# Side-chain changes in a minibinder for an SCP domain

The target was an SCP domain-containing protein from Sphingomonadaceae. Its binding site spread across helices, loops and an exposed strand edge, mixing aromatic side chains with charged ones, many of them arginines.

Target sequence: MPATARTFSAAPSPARFLAAHNAVRAQAGVRPLAWDPALAHSASLWARQLAYTNRFEHSHRRARRGVGENLWMGSRGVYPPEQMVGQWASERRWFRPGVFPAVGKRGWAAVSHYTQMVWPTTTRIGCALISNARSDFLVCHYSPAGNIDGRWVG

Starting binder, 87 residues: MKIKKFDLAEMSDEEVDEFIEEFKKSLTPEELEAFREKMKREHGDDLDEDKLLFALLHDEFFKDIFLKKSPKVEYAFARPSGRRKEE

Structure prediction before any mutation:
Amino acid sequence: MPATARTFSAAPSPARFLAAHNAVRAQAGVRPLAWDPALAHSASLWARQLAYTNRFEHSHRRARRGVGENLWMGSRGVYPPEQMVGQWASERRWFRPGVFPAVGKRGWAAVSHYTQMVWPTTTRIGCALISNARSDFLVCHYSPAGNIDGRWVG
Amino acid sequence: MKIKKFDLAEMSDEEVDEFIEEFKKSLTPEELEAFREKMKREHGDDLDEDKLLFALLHDEFFKDIFLKKSPKVEYAFARPSGRRKEE
């Protein structure tokens, strides 16, 4: 066999984050997202900042006008991408379809990752996963942004 | 707090409710009032105290307290996503 005919590596992390989102969106009855490398790049800039400072906070709205942001942080090397996204998706158990922010039995903040994940008018996603010594940091950016007061999410 | 792994997705609703009550009891009255003001300022008036405390479990404040007190525990945090006014 020629050495140059090697198979590509296992599905890269971008494909895994996208597939995990689109599985949840299919269950919610909304159209799949498309991967956007520009959103992945912006997510990577913020994820690197979080990893370097070891802080866990959202980027400024001015740095991501019209772009939604989900954040995840956890023990380094413990969680695969599907579990990271699955933790956001698990908020569905507290979610009630409705007009945002009246959408969660534990308040909107408790379901806010899930509602962004399934936001009907969001069409694009990009994510990045960056590590420091103790933690993995996942940032996902969504366009157009979701979680808009007055809009239906179901 | 007696958990070995902090991961709200793997906790039952009863375990989450118990954890929220224990966390609430661990805060001084001054800390609780400061968090009510912060969460109302950032997330509006539509959350009661228990919902504000649940949102706080994903916040930088809880992360800092928890990691200092539980250096050996496996953890997963997800800070609440933002919300926007109608554009």

The binder's strand, around Y75 to R79, paired with the target's backbone at M73 and S75. Its tail ran toward target N147 and D149, while its helices faced target W94, R106 and W108. All structures and binding effects described here were computed, and none was measured in a laboratory. Each candidate was compared with its parent, the best design up to that point.

## Candidate 1

This candidate combined D to F at position 46 with Y to K at position 75. The predicted verdict was an impaired binder. Binder Y75 had rested against target G74, S75 and R134, hydrogen bonding to S75, R134 and S135. Lysine lost all of this, while loop residue F46 found no lasting partner. Losing the tyrosine was the likelier cause, and neither change was kept.

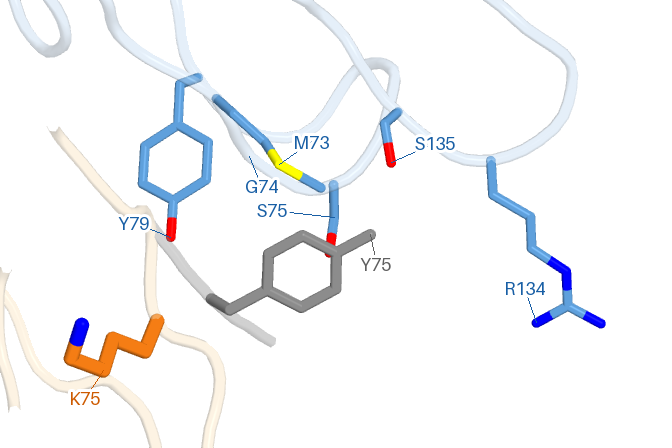
Y to K at position 75 near target S75, R134 and S135, with the old side chain gray, the new one orange and target residues blue. Only one of the repeated predictions is pictured each time, with dashes for its possible hydrogen bonds; the text goes by what most predictions agree on, which may be fewer bonds.

## Candidate 2

With R to K at position 79, the modelled interaction was essentially unaffected. On the binder's strand, lysine still lay against target F56 and H58, although it exchanged contact with L71 for E57 and lost the hydrogen bond to the F56 backbone. Another long, basic side chain apparently sufficed, and the parent was retained.

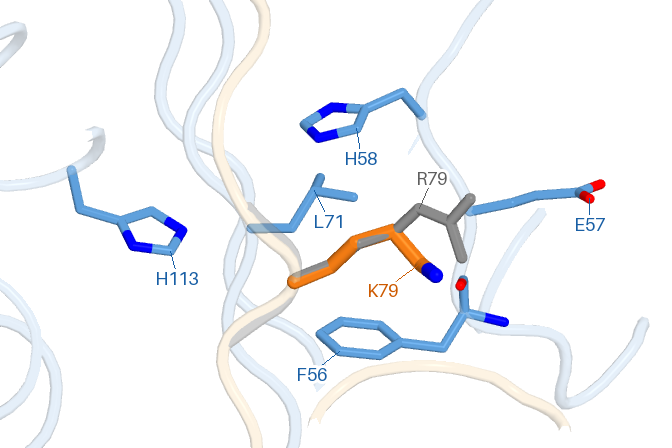
R to K at position 79, with target F56, E57, H58 and L71.

## Candidate 3

When K to E at position 5 was made with D to E at position 17, predicted binding went down. Binder E5 still touched target Y79 and added a hydrogen bond to it, while E17, in the first helix, preserved the salt bridge to target R106. These contacts did not explain the decline. Both changes were dropped.

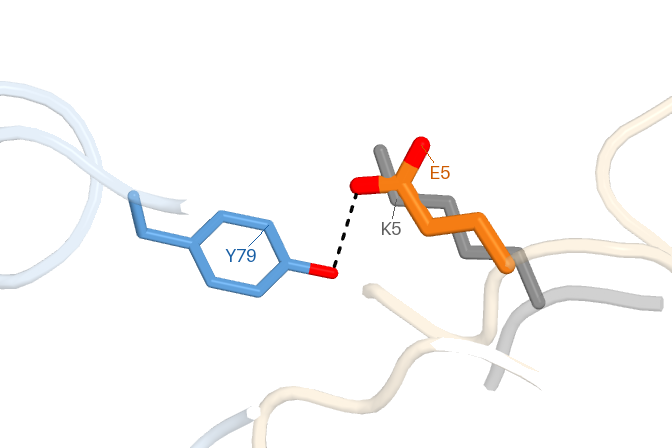
K to E at position 5, beside target Y79.

## Candidate 4

Changing F to D at position 77 and R to I at position 83 greatly reduced predicted affinity, and the binder could not be placed reliably. In the parent, strand residue F77 lay against target F56, while tail residue R83 touched target F100, P101 and W108 and paired with D149. Removing either the aromatic packing or the salt bridge could have been responsible. The parent stood.

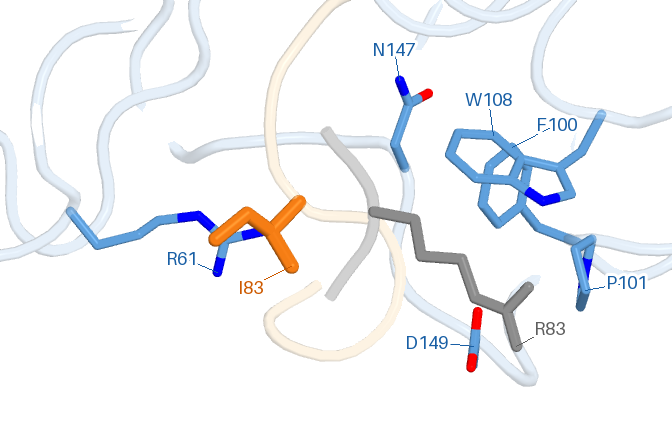
R to I at position 83, overlaid on the parent's pose, with target F100, P101, W108 and D149.

## Candidate 5

For F to L at position 54, the computed verdict was an equivalent binder. From the third helix, leucine reached target W94, R106 and A110, just as phenylalanine had. This patch seemed to accept hydrophobic bulk without needing a ring. The change was not adopted.

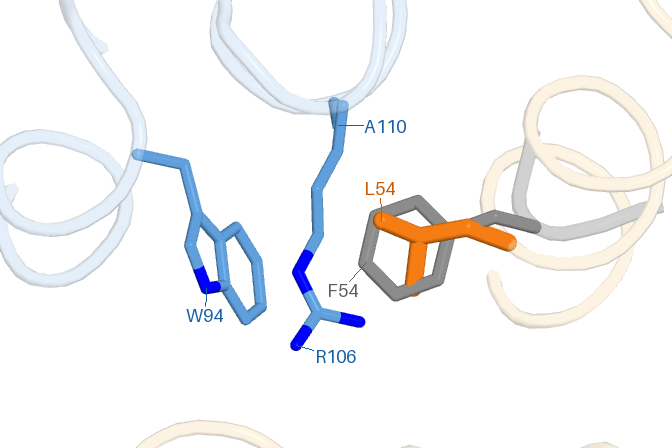
F to L at position 54, with target W94, R106 and A110.

## Candidate 6

With F to W at position 77, interaction with the target was predicted to be disfavoured. Tryptophan preserved both the packing against target F56 and the backbone pairing with M73, so no lost contact accounted for the result. The larger ring may have fitted less comfortably. Phenylalanine stayed.

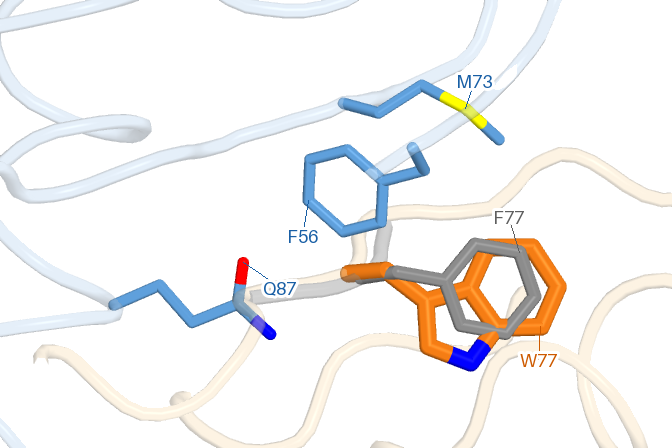
F to W at position 77, with target F56, M73 and Q87.

## Candidate 7

Making V to Y at position 73 and R to W at position 83 lowered predicted binding. Binder loop position 73 only grazed the target in either form. W83 kept a backbone hydrogen bond to target R61 but lost arginine's salt bridge to D149 and its packing against F100, P101 and W108. Although binder R84 now paired with target D149, this apparently could not compensate. Neither change was kept.

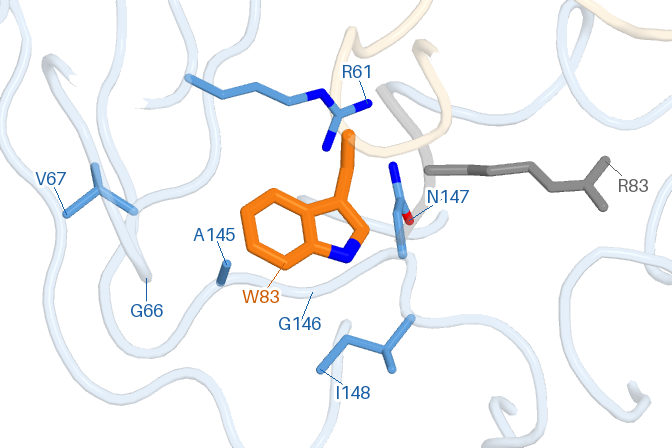
R to W at position 83, with target R61, A145, N147 and I148.

## Candidate 8

Changing D to Y at position 13 and V to W at position 73 sharply reduced expected affinity and left the bound arrangement uncertain. In the parent's first helix, D13 had formed a salt bridge with target R93 and a hydrogen bond with W94. Losing that carboxylate was a plausible cause, although the bulky tryptophan could also have interfered. The pair was discarded.

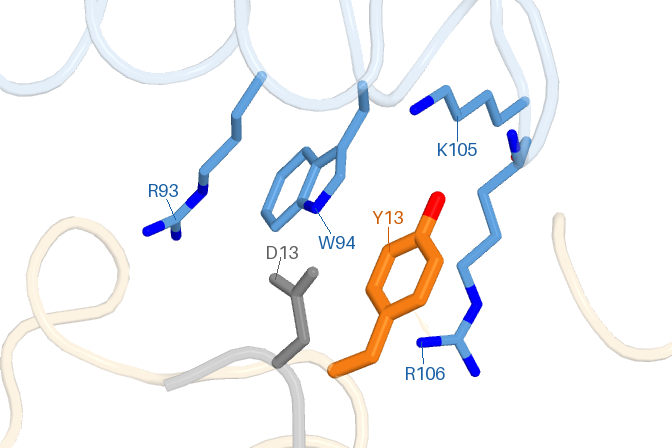
D to Y at position 13, with target R93, W94 and R106.

## Candidate 9

This candidate paired A to V at position 76 with S to Y at position 81. The modelled verdict was an impaired binder. Strand residue V76 still met target W72 and Y79 and added Q87. In the tail, S81 had hydrogen bonded to target E69, N70 and S112, whereas tyrosine merely leaned on H58. Binder G82 also lost its bond to target N147. The ring was probably too large for serine's polar niche, and the parent remained.

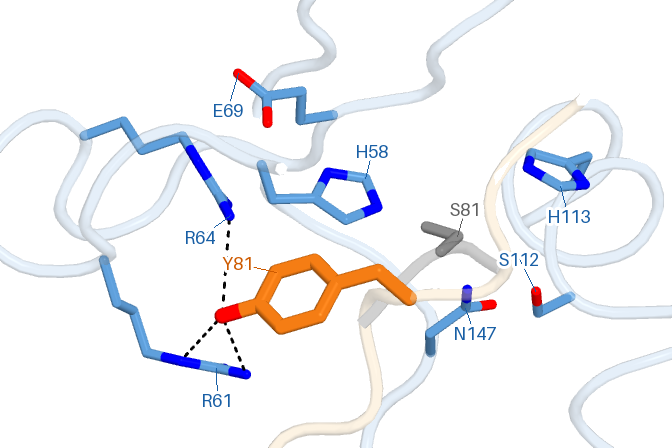
S to Y at position 81, with target H58, E69, S112 and H113.

## Candidate 10

With K to Q at position 51 and V to Q at position 73, the predicted interaction was about the same. In the third helix, Q51 lay against target R106 and G107 as lysine had, suggesting that the positive charge was dispensable. Binder Q73 stayed at the fringe of the interface. Neither change was carried forward.

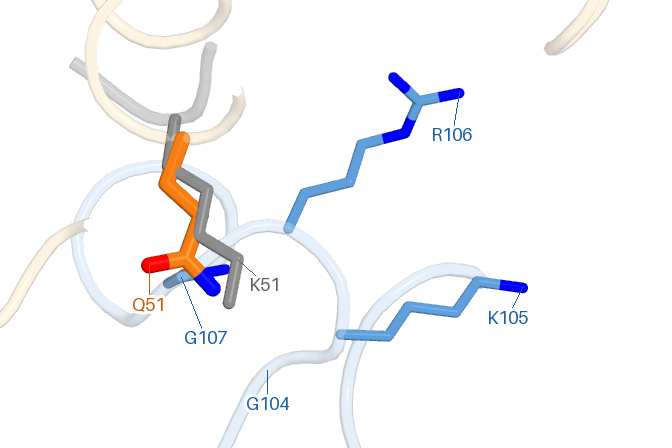
K to Q at position 51, with target K105, R106 and G107.

## Candidate 11

When K to E at position 5 was made with A to I at position 9, predicted binding fell steeply, and no dependable complex emerged. In the parent's opening loop, K5 had touched target Y79 and A9 had touched Q87. Branched isoleucine may have crowded its site, but E5 had also appeared in the weaker candidate 3, so the cause stayed unresolved. Both changes were rejected.

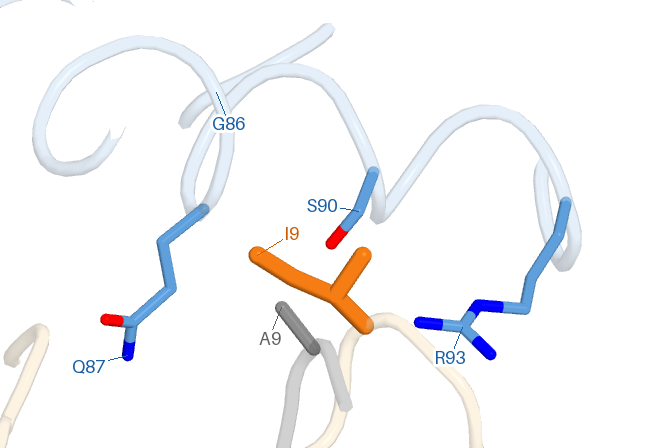
A to I at position 9, with target G86, Q87, S90 and R93.

## Candidate 12

The change of P to G at position 80 enhanced predicted affinity. Just beyond the binder's strand, glycine kept the backbone hydrogen bond to target H58 but gave up proline's contact with A109. Binder R79 gained a backbone pairing with target L71, while binder E86 lost its salt bridge to target R151. Proline restricts the backbone, and glycine's freedom probably let the strand pair further along the target. This candidate became the parent.

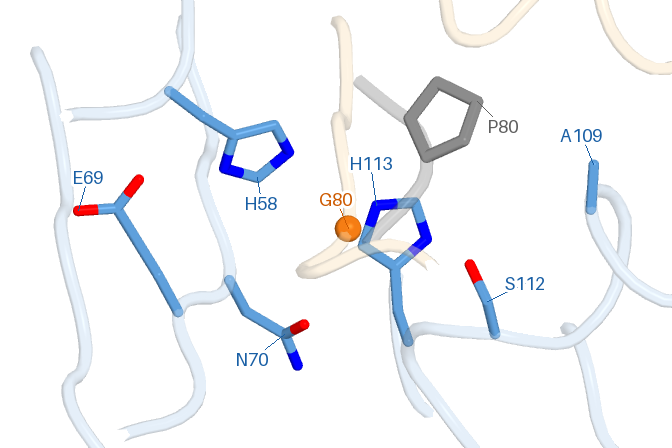
P to G at position 80, with target H58, A109 and H113.

## Candidate 13

For F to M at position 77, the predicted verdict was a severely impaired binder. Methionine maintained the backbone pairing with target M73 but no longer packed against F56, and nearby binder Y75 lost some contact with target S75 and R134. Together with the tryptophan result, this suggested that the site preferred a ring of phenylalanine's size. The parent was unchanged.

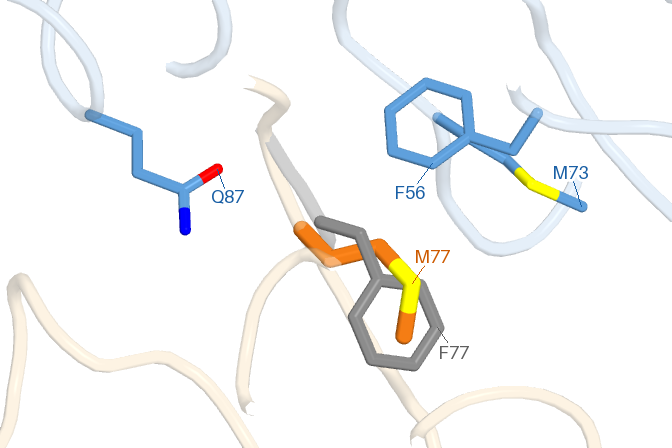
F to M at position 77, with target F56, M73 and Q87.

## Candidate 14

With M to F at position 39 and K to E at position 51, the modelled interaction was favoured. In the second helix, M39 had made no consistent contact, whereas phenylalanine reached target W108 and A109. Binder E51 still lay against target R106 and G107, where an acid plausibly suited the basic surroundings. Binder D50 gained a salt bridge to target R106, and binder D45 a hydrogen bond to target W108. Neither change could be credited alone, and both passed into the new parent.

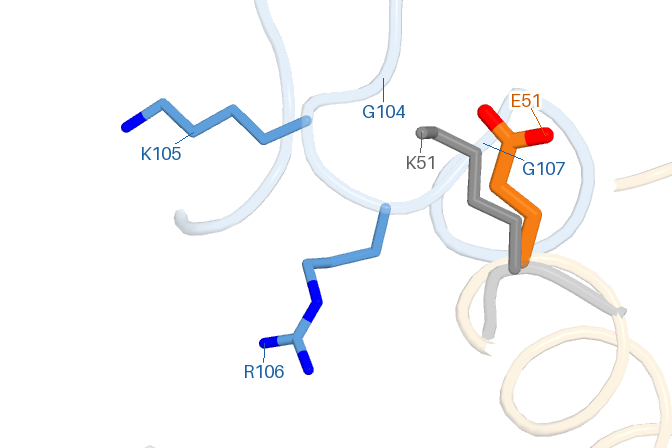
K to E at position 51, with target K105, R106 and G107.

## Candidate 15

Making E to L at position 74 and A to R at position 78 sent predicted binding far down. Loop residue L74 still touched target V78. On the strand, A78 had rested against target H113; arginine also reached Q87 and W88 and formed a salt bridge with E91. Elsewhere, however, binder V16 and D50 lost hold of target W94 and R106, respectively. Accommodating the long side chain may have displaced the helices. Neither change was kept.

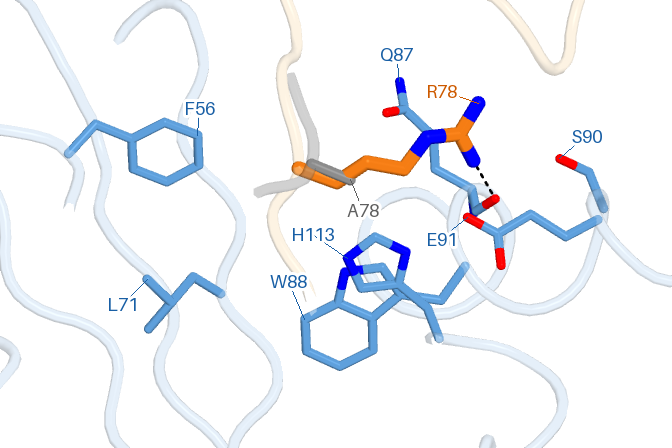
A to R at position 78, with target Q87, W88, E91 and H113.

## Candidate 16

The change of R to N at position 79 was roughly neutral for predicted affinity. Asparagine retained the hydrogen bond to the target F56 backbone, the packing against F56 and L71, and the backbone pairing with L71. As lysine had also been tolerated, this strand position probably relied more on its backbone than on arginine itself. The parent was retained.

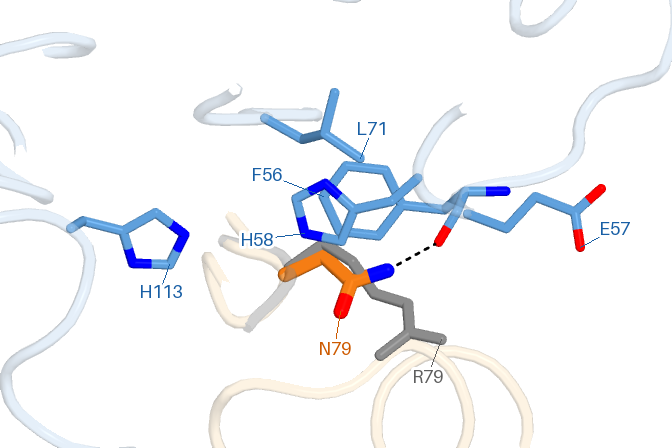
R to N at position 79, with target F56, H58, L71 and H113.

## The final design

The best design was candidate 14, carrying M to F at position 39, K to E at position 51 and P to G at position 80. It was predicted to bind far better than the starting design, and its interface was modelled with confidence.

Final sequence: MKIKKFDLAEMSDEEVDEFIEEFKKSLTPEELEAFREKFKREHGDDLDEDELLFALLHDEFFKDIFLKKSPKVEYAFARGSGRRKEE

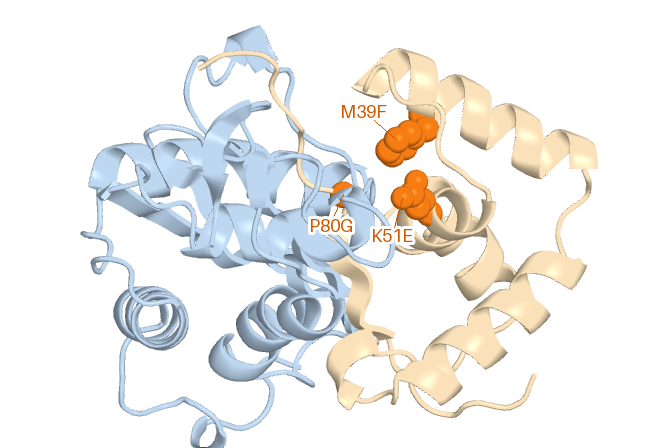
The whole final complex, with the target pale blue, the binder pale orange and side chains that differ from the start as orange spheres.

## What the target wanted from a binder

The predictions favoured a binder strand paired with target L71, M73 and S75. Its preferred residues were phenylalanine at 77, against target F56, and flexible glycine just beyond the strand at 80. Paired changes suggested, less firmly, keeping hydrogen-bonding tyrosine at 75, small alanine at 78, small polar serine at 81 and arginine at 83 opposite target D149.

On the binder's helices, the favoured design placed acids at 13, 17, 50 and 51 near target R93 and R106, with phenylalanine at 39 against target W108. Binder position 54 accepted leucine or phenylalanine, and 79 accepted arginine, lysine or asparagine.

The predictions disfavoured a larger ring or a flexible chain at binder position 77, as well as candidates that put bulk at 9, 78 or 81 or removed the charge at 13 or 83. Extra local contacts were no guarantee of better predicted binding when others were lost across the interface.